Target, an Ig-like domain-containing protein from Escherichia coli (possibly a single domain of it): PASASVKVGATTTLTFTVKPDGASDKAISVHSSDPQTATVTLNGLVATVKGVKQGSVSIVGMTADGNFVAVAAVAVSAAG

Starting binder, a nanobody (VHH): QVQLQESGGGLVAAGGSLRLSCAASGNTSDIFITGWYRQAPGKERELVASIFSFGLTYYADSVKGRFTISRDNAKNTVYLAMASLKPEDTAVYYCAALSRSQFYGITNLPTEMAYWGQGTQVTVSS

Predicted complex (target, then binder):
């Protein structure tokens, strides 16, 4: 469920689902594949993505142990 | 298709260093993740370090501060610099890669990687 869109200058949120079986550390980190296109910040399991420039990026959520990686595709569209 | 070739393994004394290389050939432009995994005798294959195409790196806790993953895009080669080696680092080390089109969100097993090298033995003597 790992796509979203946002306009330049706007924000949207993503909630990363972590499969809990066998996971000992559910803390995650988030990363943008290109912060010049979209930036991301994290509060808990909710990432806020801000569009910066028209384009596409991947927002990556990763558990502290690295065994679970989730990627969301984000399209940033022009404001008009 | 992508082919991966590891090199650089061998026998080293505890406290020593080695650098492993994973040279990729074929349709390398679609590679999204490259990782190093290791498997010690009697143990499951485990992730050691990985690098995304956009530069993000990950390290297992057991190797943080001692191992560094890097990539040379001009040579299509990913390196694992291993320092301060310990006997518990002894294992067969495997390079693996996954293309963007083959990544579907969650990897829970090493076998989710699409391409594997043959493995290179690293042995750290006490």
């Amino acid at each position: 469920p790992a796509s979203a869109s946002v306009k330049v200058g706007a924000t949207t949120t993503l909630t990363f689902t972590v499969k809990p079986d066998g996971a000992s550390d559910k803390a995650i980190s988030v990363h943008s594949s290109d912060p010049q296109t979209a930036t991301v910040t994290l509060n808990g399991l909710v990432a806020t993505v801000k569009g910066v420039k028209q384009g596409s990026v991947s927002i990556v959520g990763m558990t502290a142990d690295g065994n679970f990686v989730a990627v969301a595709a984000v399209a940033v569209s022009a404001a008009g | 298709q992508v082919q991966l070739q590891e090199s650089g393994g061998g026998l080293v004394a505890a406290g020593g260093s080695l650098r492993l290389s994973c040279a990729a050939s074929g349709n390398t432009s679609d590679i999204f993740i490259t990782g190093w995994y290791r498997q010690a005798p009697g143990k499951e294959r485990e992730l050691v370090a990985s690098i995304f195409s956009f530069g993000l790196t990950y390290y297992a806790d057991s190797v943080k501060g001692r191992f560094t993953i890097s990539r040379d895009n001009a040579k299509n080669t990913v390196y694992l610099a291993m320092a301060s080696l310990k006997p518990e680092d002894t294992a067969v080390y495997y390079c693996a890669a996954l293309s963007r089109s083959q990544f579907y969100g969650i990897t829970n097993l090493p076998t989710e990687m699409a391409y594997w090298g043959q493995g290179t033995q690293v042995t750290v003597s006490s």

The site on the target comprised strand residues H31, S32, S58, V60, M62 and F68 through A73, along with loop residues T17 through K19, S33 and A64 through N67. Numbering runs sequentially along each chain and follows no antibody scheme.

All structures and outcomes here were computed predictions about the interface, not measurements. Each design made one or two swaps in the template, meaning the best binder so far. The first template was the starting nanobody, which could not be placed on the target with confidence.

## Design 1: F52→I and P110→L

Once F52→I in CDR2 and P110→L in CDR3 were in the sequence, predicted affinity was far higher. The binder now took up a defined position, with I52 against target V60 and L110 against target N67. Replacing proline may have freed the CDR3 backbone to fit the site, but the swaps arrived together, so neither could claim the credit. This design became the template.

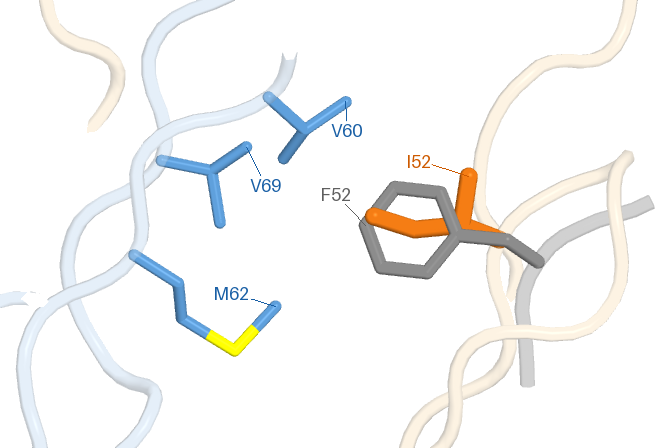
The binder's F52→I swap beside target V60, M62 and V69, with the old side chain gray, the new one orange and target residues blue. The close-ups each come from a single predicted structure, whose polar contacts are dashed; the text goes by what most predictions agree on, which may be fewer bonds.

## Design 2: I52→G

The I52→G mutant, altered in CDR2, showed greatly diminished binding in the prediction. I52 had rested on target V60, and with glycine there the binder had no reliable placement. Glycine removes the side chain and loosens the backbone, and either effect could have undermined this hydrophobic contact. The template kept I52.

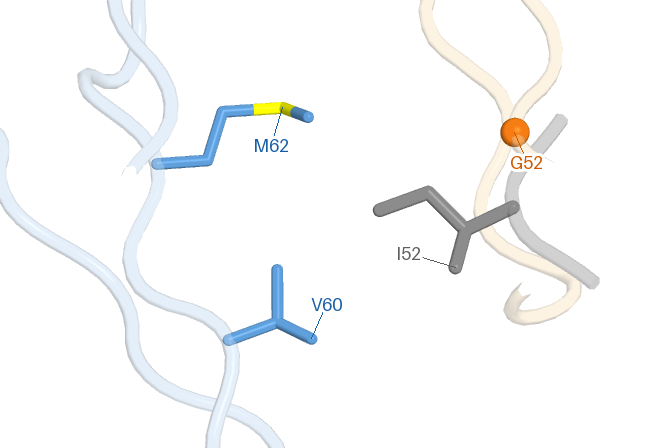
The binder's I52→G swap, with target V60 and M62.

## Design 3: T107→Y

My read on T107→Y in CDR3 was a probable loss in predicted affinity. Both residues made a backbone-to-backbone hydrogen bond with target V69, but their neighbours shifted. Binder G105 gained a backbone bond with target V71, while binder I106 left target F68 for target A70. Trading an aromatic partner for a small methyl group may have cost more than the new bond returned. T107 stayed.

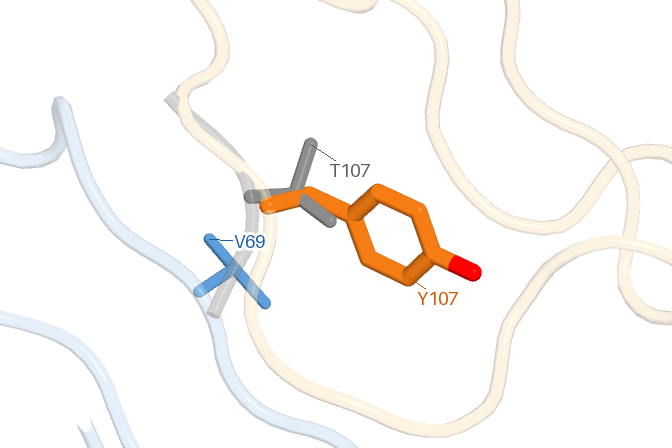
The binder's T107→Y swap, with target V69.

## Design 4: F54→P and L110→M

With F54→P in CDR2 and L110→M in CDR3 in place, expected affinity was far lower. F54 had covered target S32, S33 and V60, and L110 had met target N67, but the variant found no dependable position. Proline both removes the ring and constrains the backbone, making it the likelier culprit, though methionine could not be cleared. Neither swap was kept.

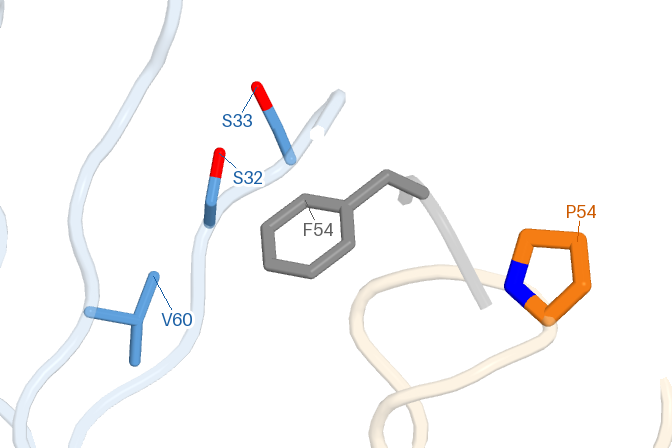
The binder's F54→P swap, laid onto the template's pose, with target S32, S33 and V60.

## Design 5: T107→I

In the T107→I mutant, modelled binding was essentially preserved. The backbone hydrogen bond from this CDR3 position to target V69 persisted. Isoleucine lacks threonine's hydroxyl but shares its branching at the beta carbon, which favors an extended backbone, so shape seemed to matter more than polarity. The template was unchanged.

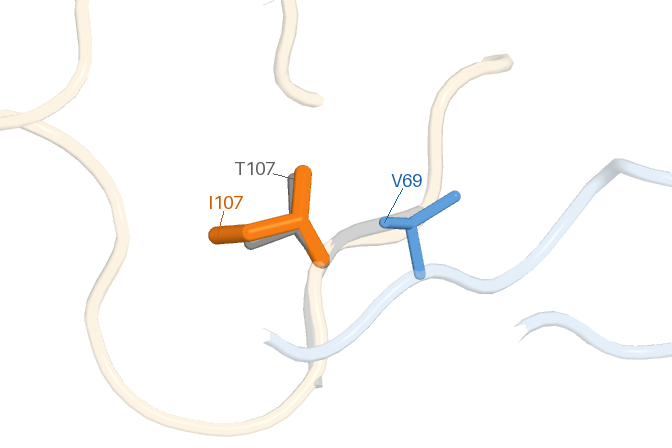
The binder's T107→I swap, with target V69.

## Design 6: I33→L and I52→F

I read I33→L in CDR1 with I52→F in CDR2 as a likely gain in computed affinity. Where I52 had reached only target V60, F52 spanned target V60, M62 and V69, and binder L56 also gained contact with target M62. I33 had grazed target V69, whereas L33 made no lasting contact.

A broad ring plausibly suited this hydrophobic patch, although the swaps were not separated. The return of the original phenylalanine also suggested that P110→L had driven the gain in design 1. The new template carried L33, F52 and L110.

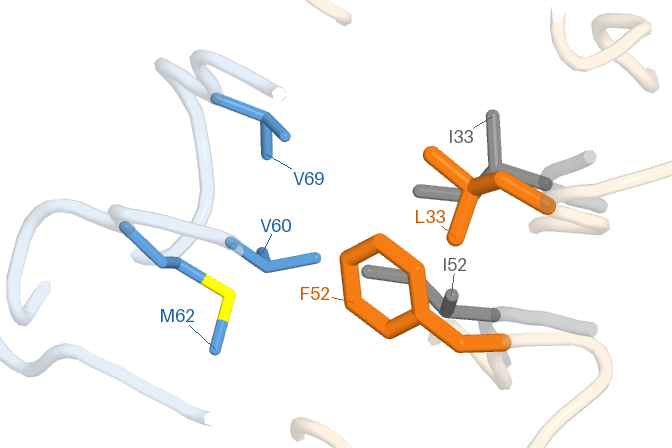
The binder's I52→F and I33→L swaps, with target V60, M62 and V69.

## Design 7: F32→L and F52→Y

Once F32→L in CDR1 and F52→Y in CDR2 were introduced, predicted affinity fell sharply. F32 had lain against target S58, V60 and V71, but L32 only brushed target V71. Y52 held target V60 and M62 while losing target V69. A smaller side chain at one position and a polar hydroxyl at the other may both have weakened the hydrophobic packing. The template kept both phenylalanines.

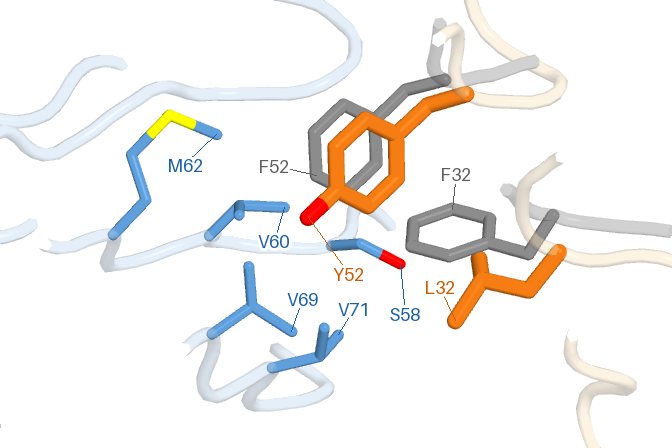
The binder's F52→Y and F32→L swaps, with target S58, V60, M62, V69 and V71.

## Design 8: G105→V and L109→N

The CDR3 mutant carrying G105→V and L109→N had much weaker modelled binding. In the template, G105 skimmed target V69, A70 and V71, while L109 leaned on target N67 and V69 and shared a backbone hydrogen bond with the former. The variant yielded no trustworthy complex. Valine may have restricted the loop, or polar asparagine may have been a poor substitute for leucine. Both swaps were dropped.

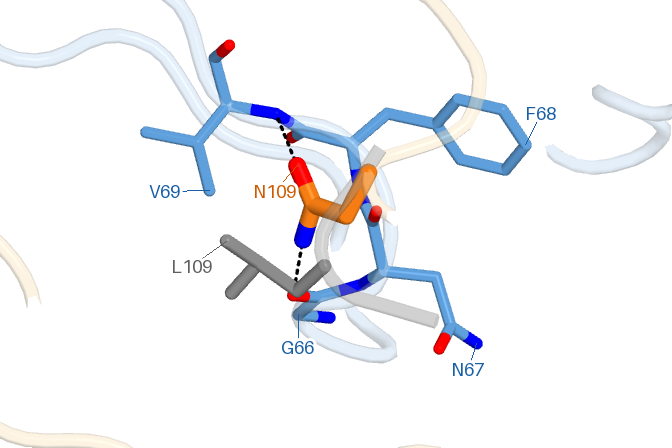
The binder's L109→N swap, with target G66, N67, F68 and V69.

## Design 9: T107→V

My read on T107→V in CDR3 was probably no real difference in predicted affinity. Valine is close to threonine in size and shape, and it retained the backbone bond to target V69. As with isoleucine, the hydroxyl appeared dispensable. The template kept T107.

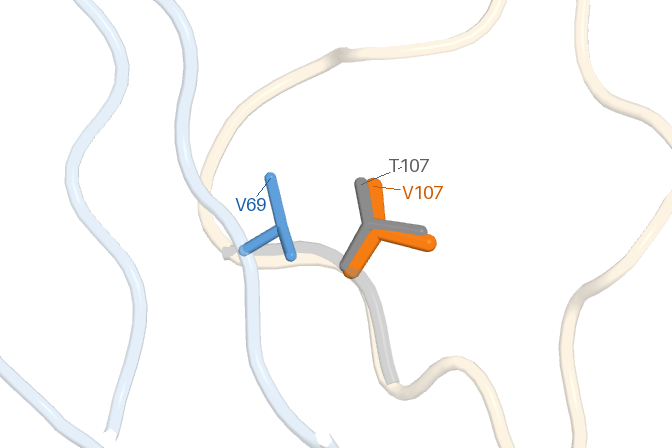
The binder's T107→V swap, with target V69.

## Design 10: G105→L

With G105→L in CDR3, expected affinity was lower. Like glycine, leucine made only glancing contact with target V69, A70 and V71, and neighbouring binder I106 lost its contact with target T17. The added bulk apparently disturbed the loop without providing useful packing. G105 stayed.

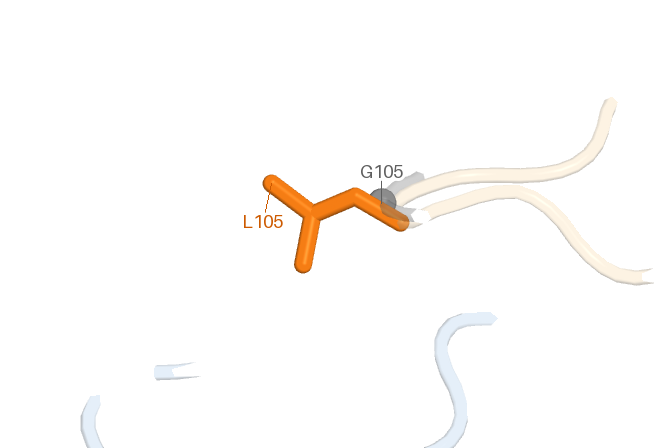
The binder's G105→L swap, with no target residue near enough to be drawn.

## Design 11: F52→Y and L56→V

The CDR2 mutant with F52→Y and L56→V showed diminished binding in the prediction. Y52 again kept target V60 and M62 but lost target V69. L56 had touched target H31 and M62, and the shorter valine reached only the histidine. Either loss could have mattered, since tyrosine was never tested alone at position 52. The template stood.

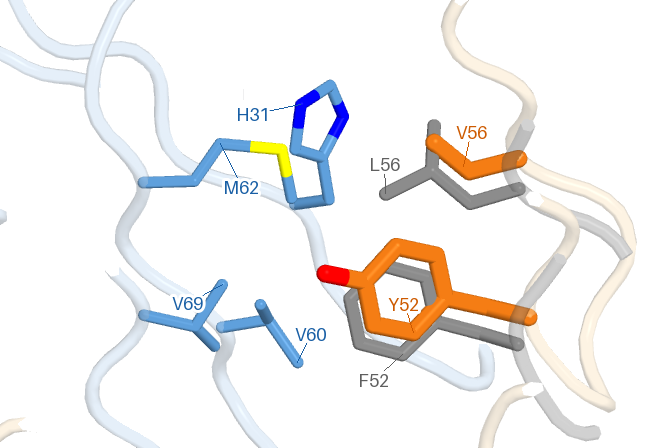
The binder's F52→Y and L56→V swaps, with target H31, V60, M62 and V69.

## Design 12: Y58→H

I read Y58→H in CDR2 as a probable gain in computed affinity. Both rings lay against target M62, D65 and G66, but the hydrogen bond moved from the backbone of target D65 to that of target A64. The more compact histidine may have met this loop with better bonding geometry. H58 was carried into the new template.

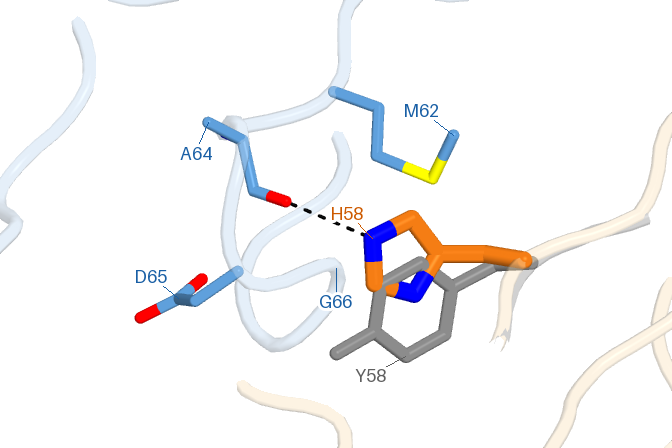
The binder's Y58→H swap, with target M62, A64, D65 and G66.

## Design 13: S101→D and T107→V

Once S101→D and T107→V were in CDR3, predicted affinity was about the same. Neither S101 nor D101 had a consistent partner on the target, so the added charge probably sat clear of the interface. V107 preserved the backbone bond to target V69. Neither swap was adopted.

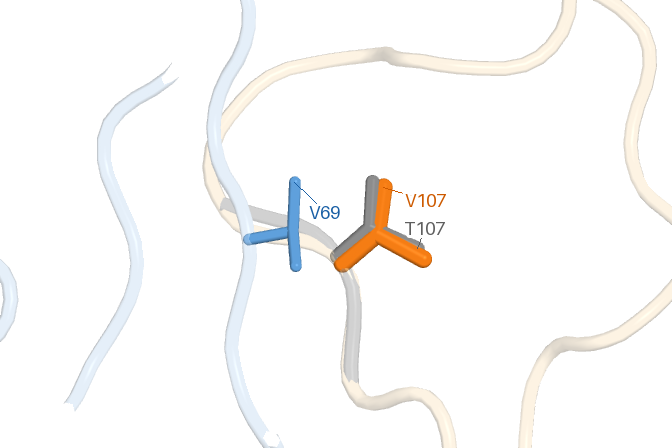
The binder's T107→V swap beside target V69.

## Design 14: F54→L and L109→F

In the mutant combining F54→L in CDR2 with L109→F in CDR3, modelled binding was severely reduced. F54 had engaged target S32, S33 and V60, and L109 target N67 and V69, but the variant could not be placed reliably. Both swaps kept the side chains hydrophobic, which suggested that size and shape mattered at one or both positions. The template was retained.

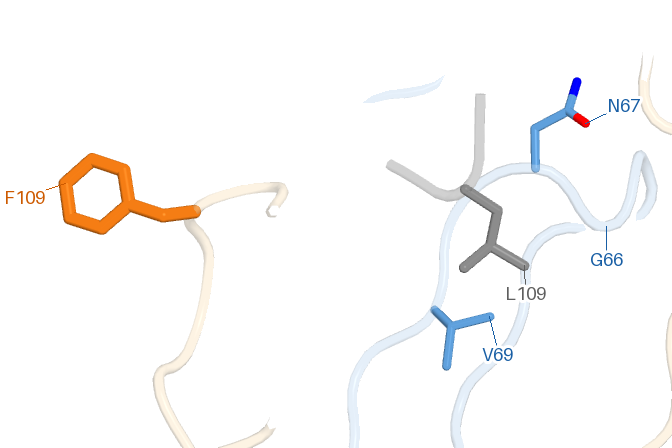
The binder's L109→F swap, laid onto the template's pose, with target G66, N67 and V69.

## Design 15: F54→M

My read on F54→M in CDR2 was a likely loss in predicted affinity. Methionine kept contact with target S33 and V60 but not target S32, and binder R100 lost its hydrogen bond to target S58. A flexible chain seemingly covered this surface less well than a flat, rigid ring. F54 stayed.

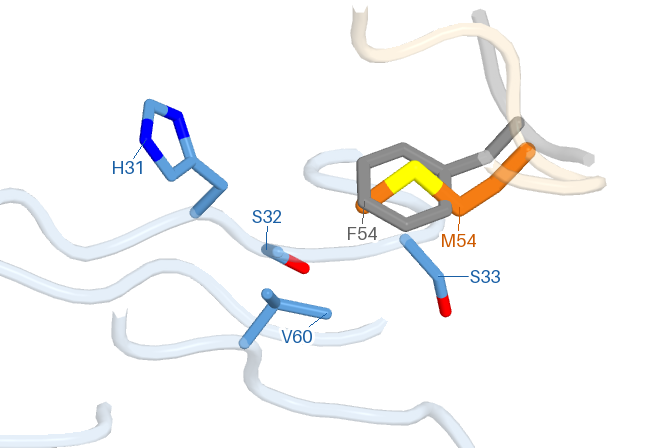
The binder's F54→M swap, with target H31, S32, S33 and V60.

## Design 16: T107→W

With T107→W in CDR3, expected affinity was far lower. The backbone bond to target V69 survived, and binder Y104 gained contacts with target V71, A72 and A73. However, binder F52 lost target V69, and binder R100 lost both its hydrogen bond to target S58 and its contact with target V71. The bulky indole probably rearranged the loop, trading central contacts for less useful peripheral ones. The swap was dropped.

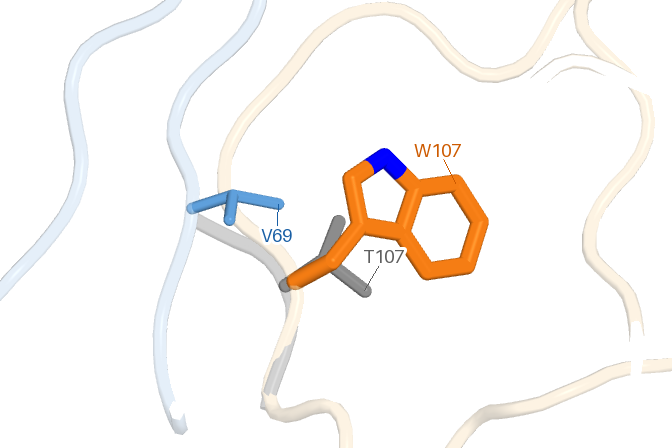
The binder's T107→W swap, with target V69.

## Design 17: T28→I and T107→V

The mutant with T28→I in CDR1 and T107→V in CDR3 roughly preserved predicted binding. Position 28 had no stable target contact before or after, so the added hydrophobic surface presumably went unused. V107 again kept the backbone bond to target V69. The template did not change.

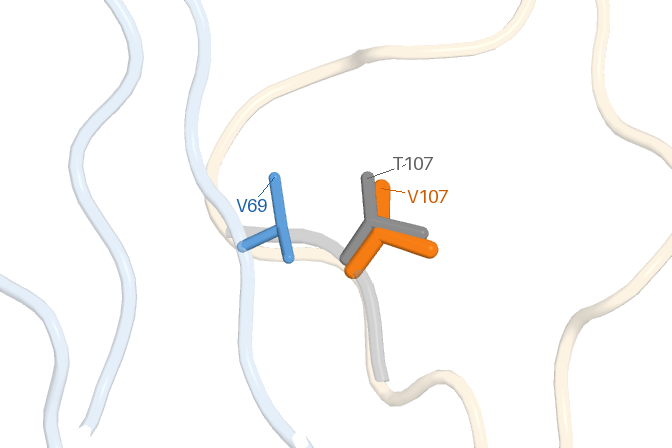
The binder's T107→V swap next to target V69.

## The final binder and what the target favored

Design 12 was the best overall, with far better predicted binding than the start. It carried I33→L, Y58→H and P110→L, and position 52 had returned to phenylalanine.

Final sequence: QVQLQESGGGLVAAGGSLRLSCAASGNTSDIFLTGWYRQAPGKERELVASIFSFGLTHYADSVKGRFTISRDNAKNTVYLAMASLKPEDTAVYYCAALSRSQFYGITNLLTEMAYWGQGTQVTVSS

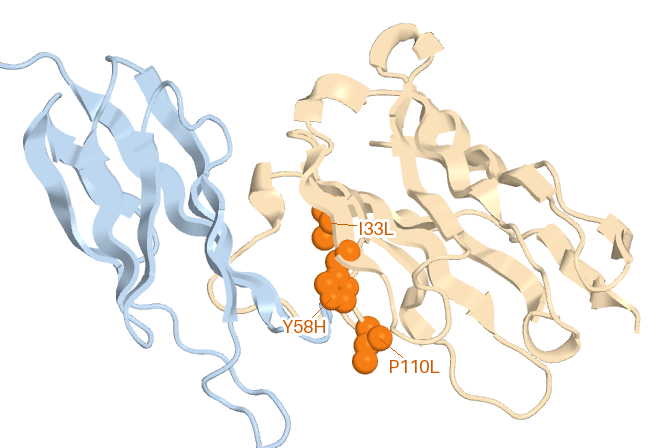
The whole final complex, with the target pale blue, the binder pale orange and side chains that differ from the start as orange spheres.

The predictions favored nonpolar rings over the hydrophobic patch formed by target V60, M62, V69 and V71. Binder F32, F52, F54 and F103 supplied them, although only F54 was replaced on its own and F103 was never varied. Around them, binder L56 bridged target H31 and M62, histidine outperformed tyrosine at binder position 58 beside the target loop, and binder R100, also unvaried, bonded to target S58 and lay against target V71.

The favored designs also ran CDR3 alongside a target strand, with backbone bonds from binder T107 to target V69 and from binder L109 to target N67. Binder I106 and N108 met target F68, and binder L109 and L110 met target N67. The models favored glycine at binder position 105, a beta-branched threonine, valine or isoleucine at 107, and leucines at 109 and 110, though the case for those leucines rested on paired swaps.

The clearest changes to avoid, by these predictions, were glycine at binder position 52, methionine at 54, leucine at 105 and large aromatics at 107. Tyrosine at 52 and the other swaps from losing pairs remained suspect, while those at the noncontacting positions 28 and 101 offered no predicted benefit.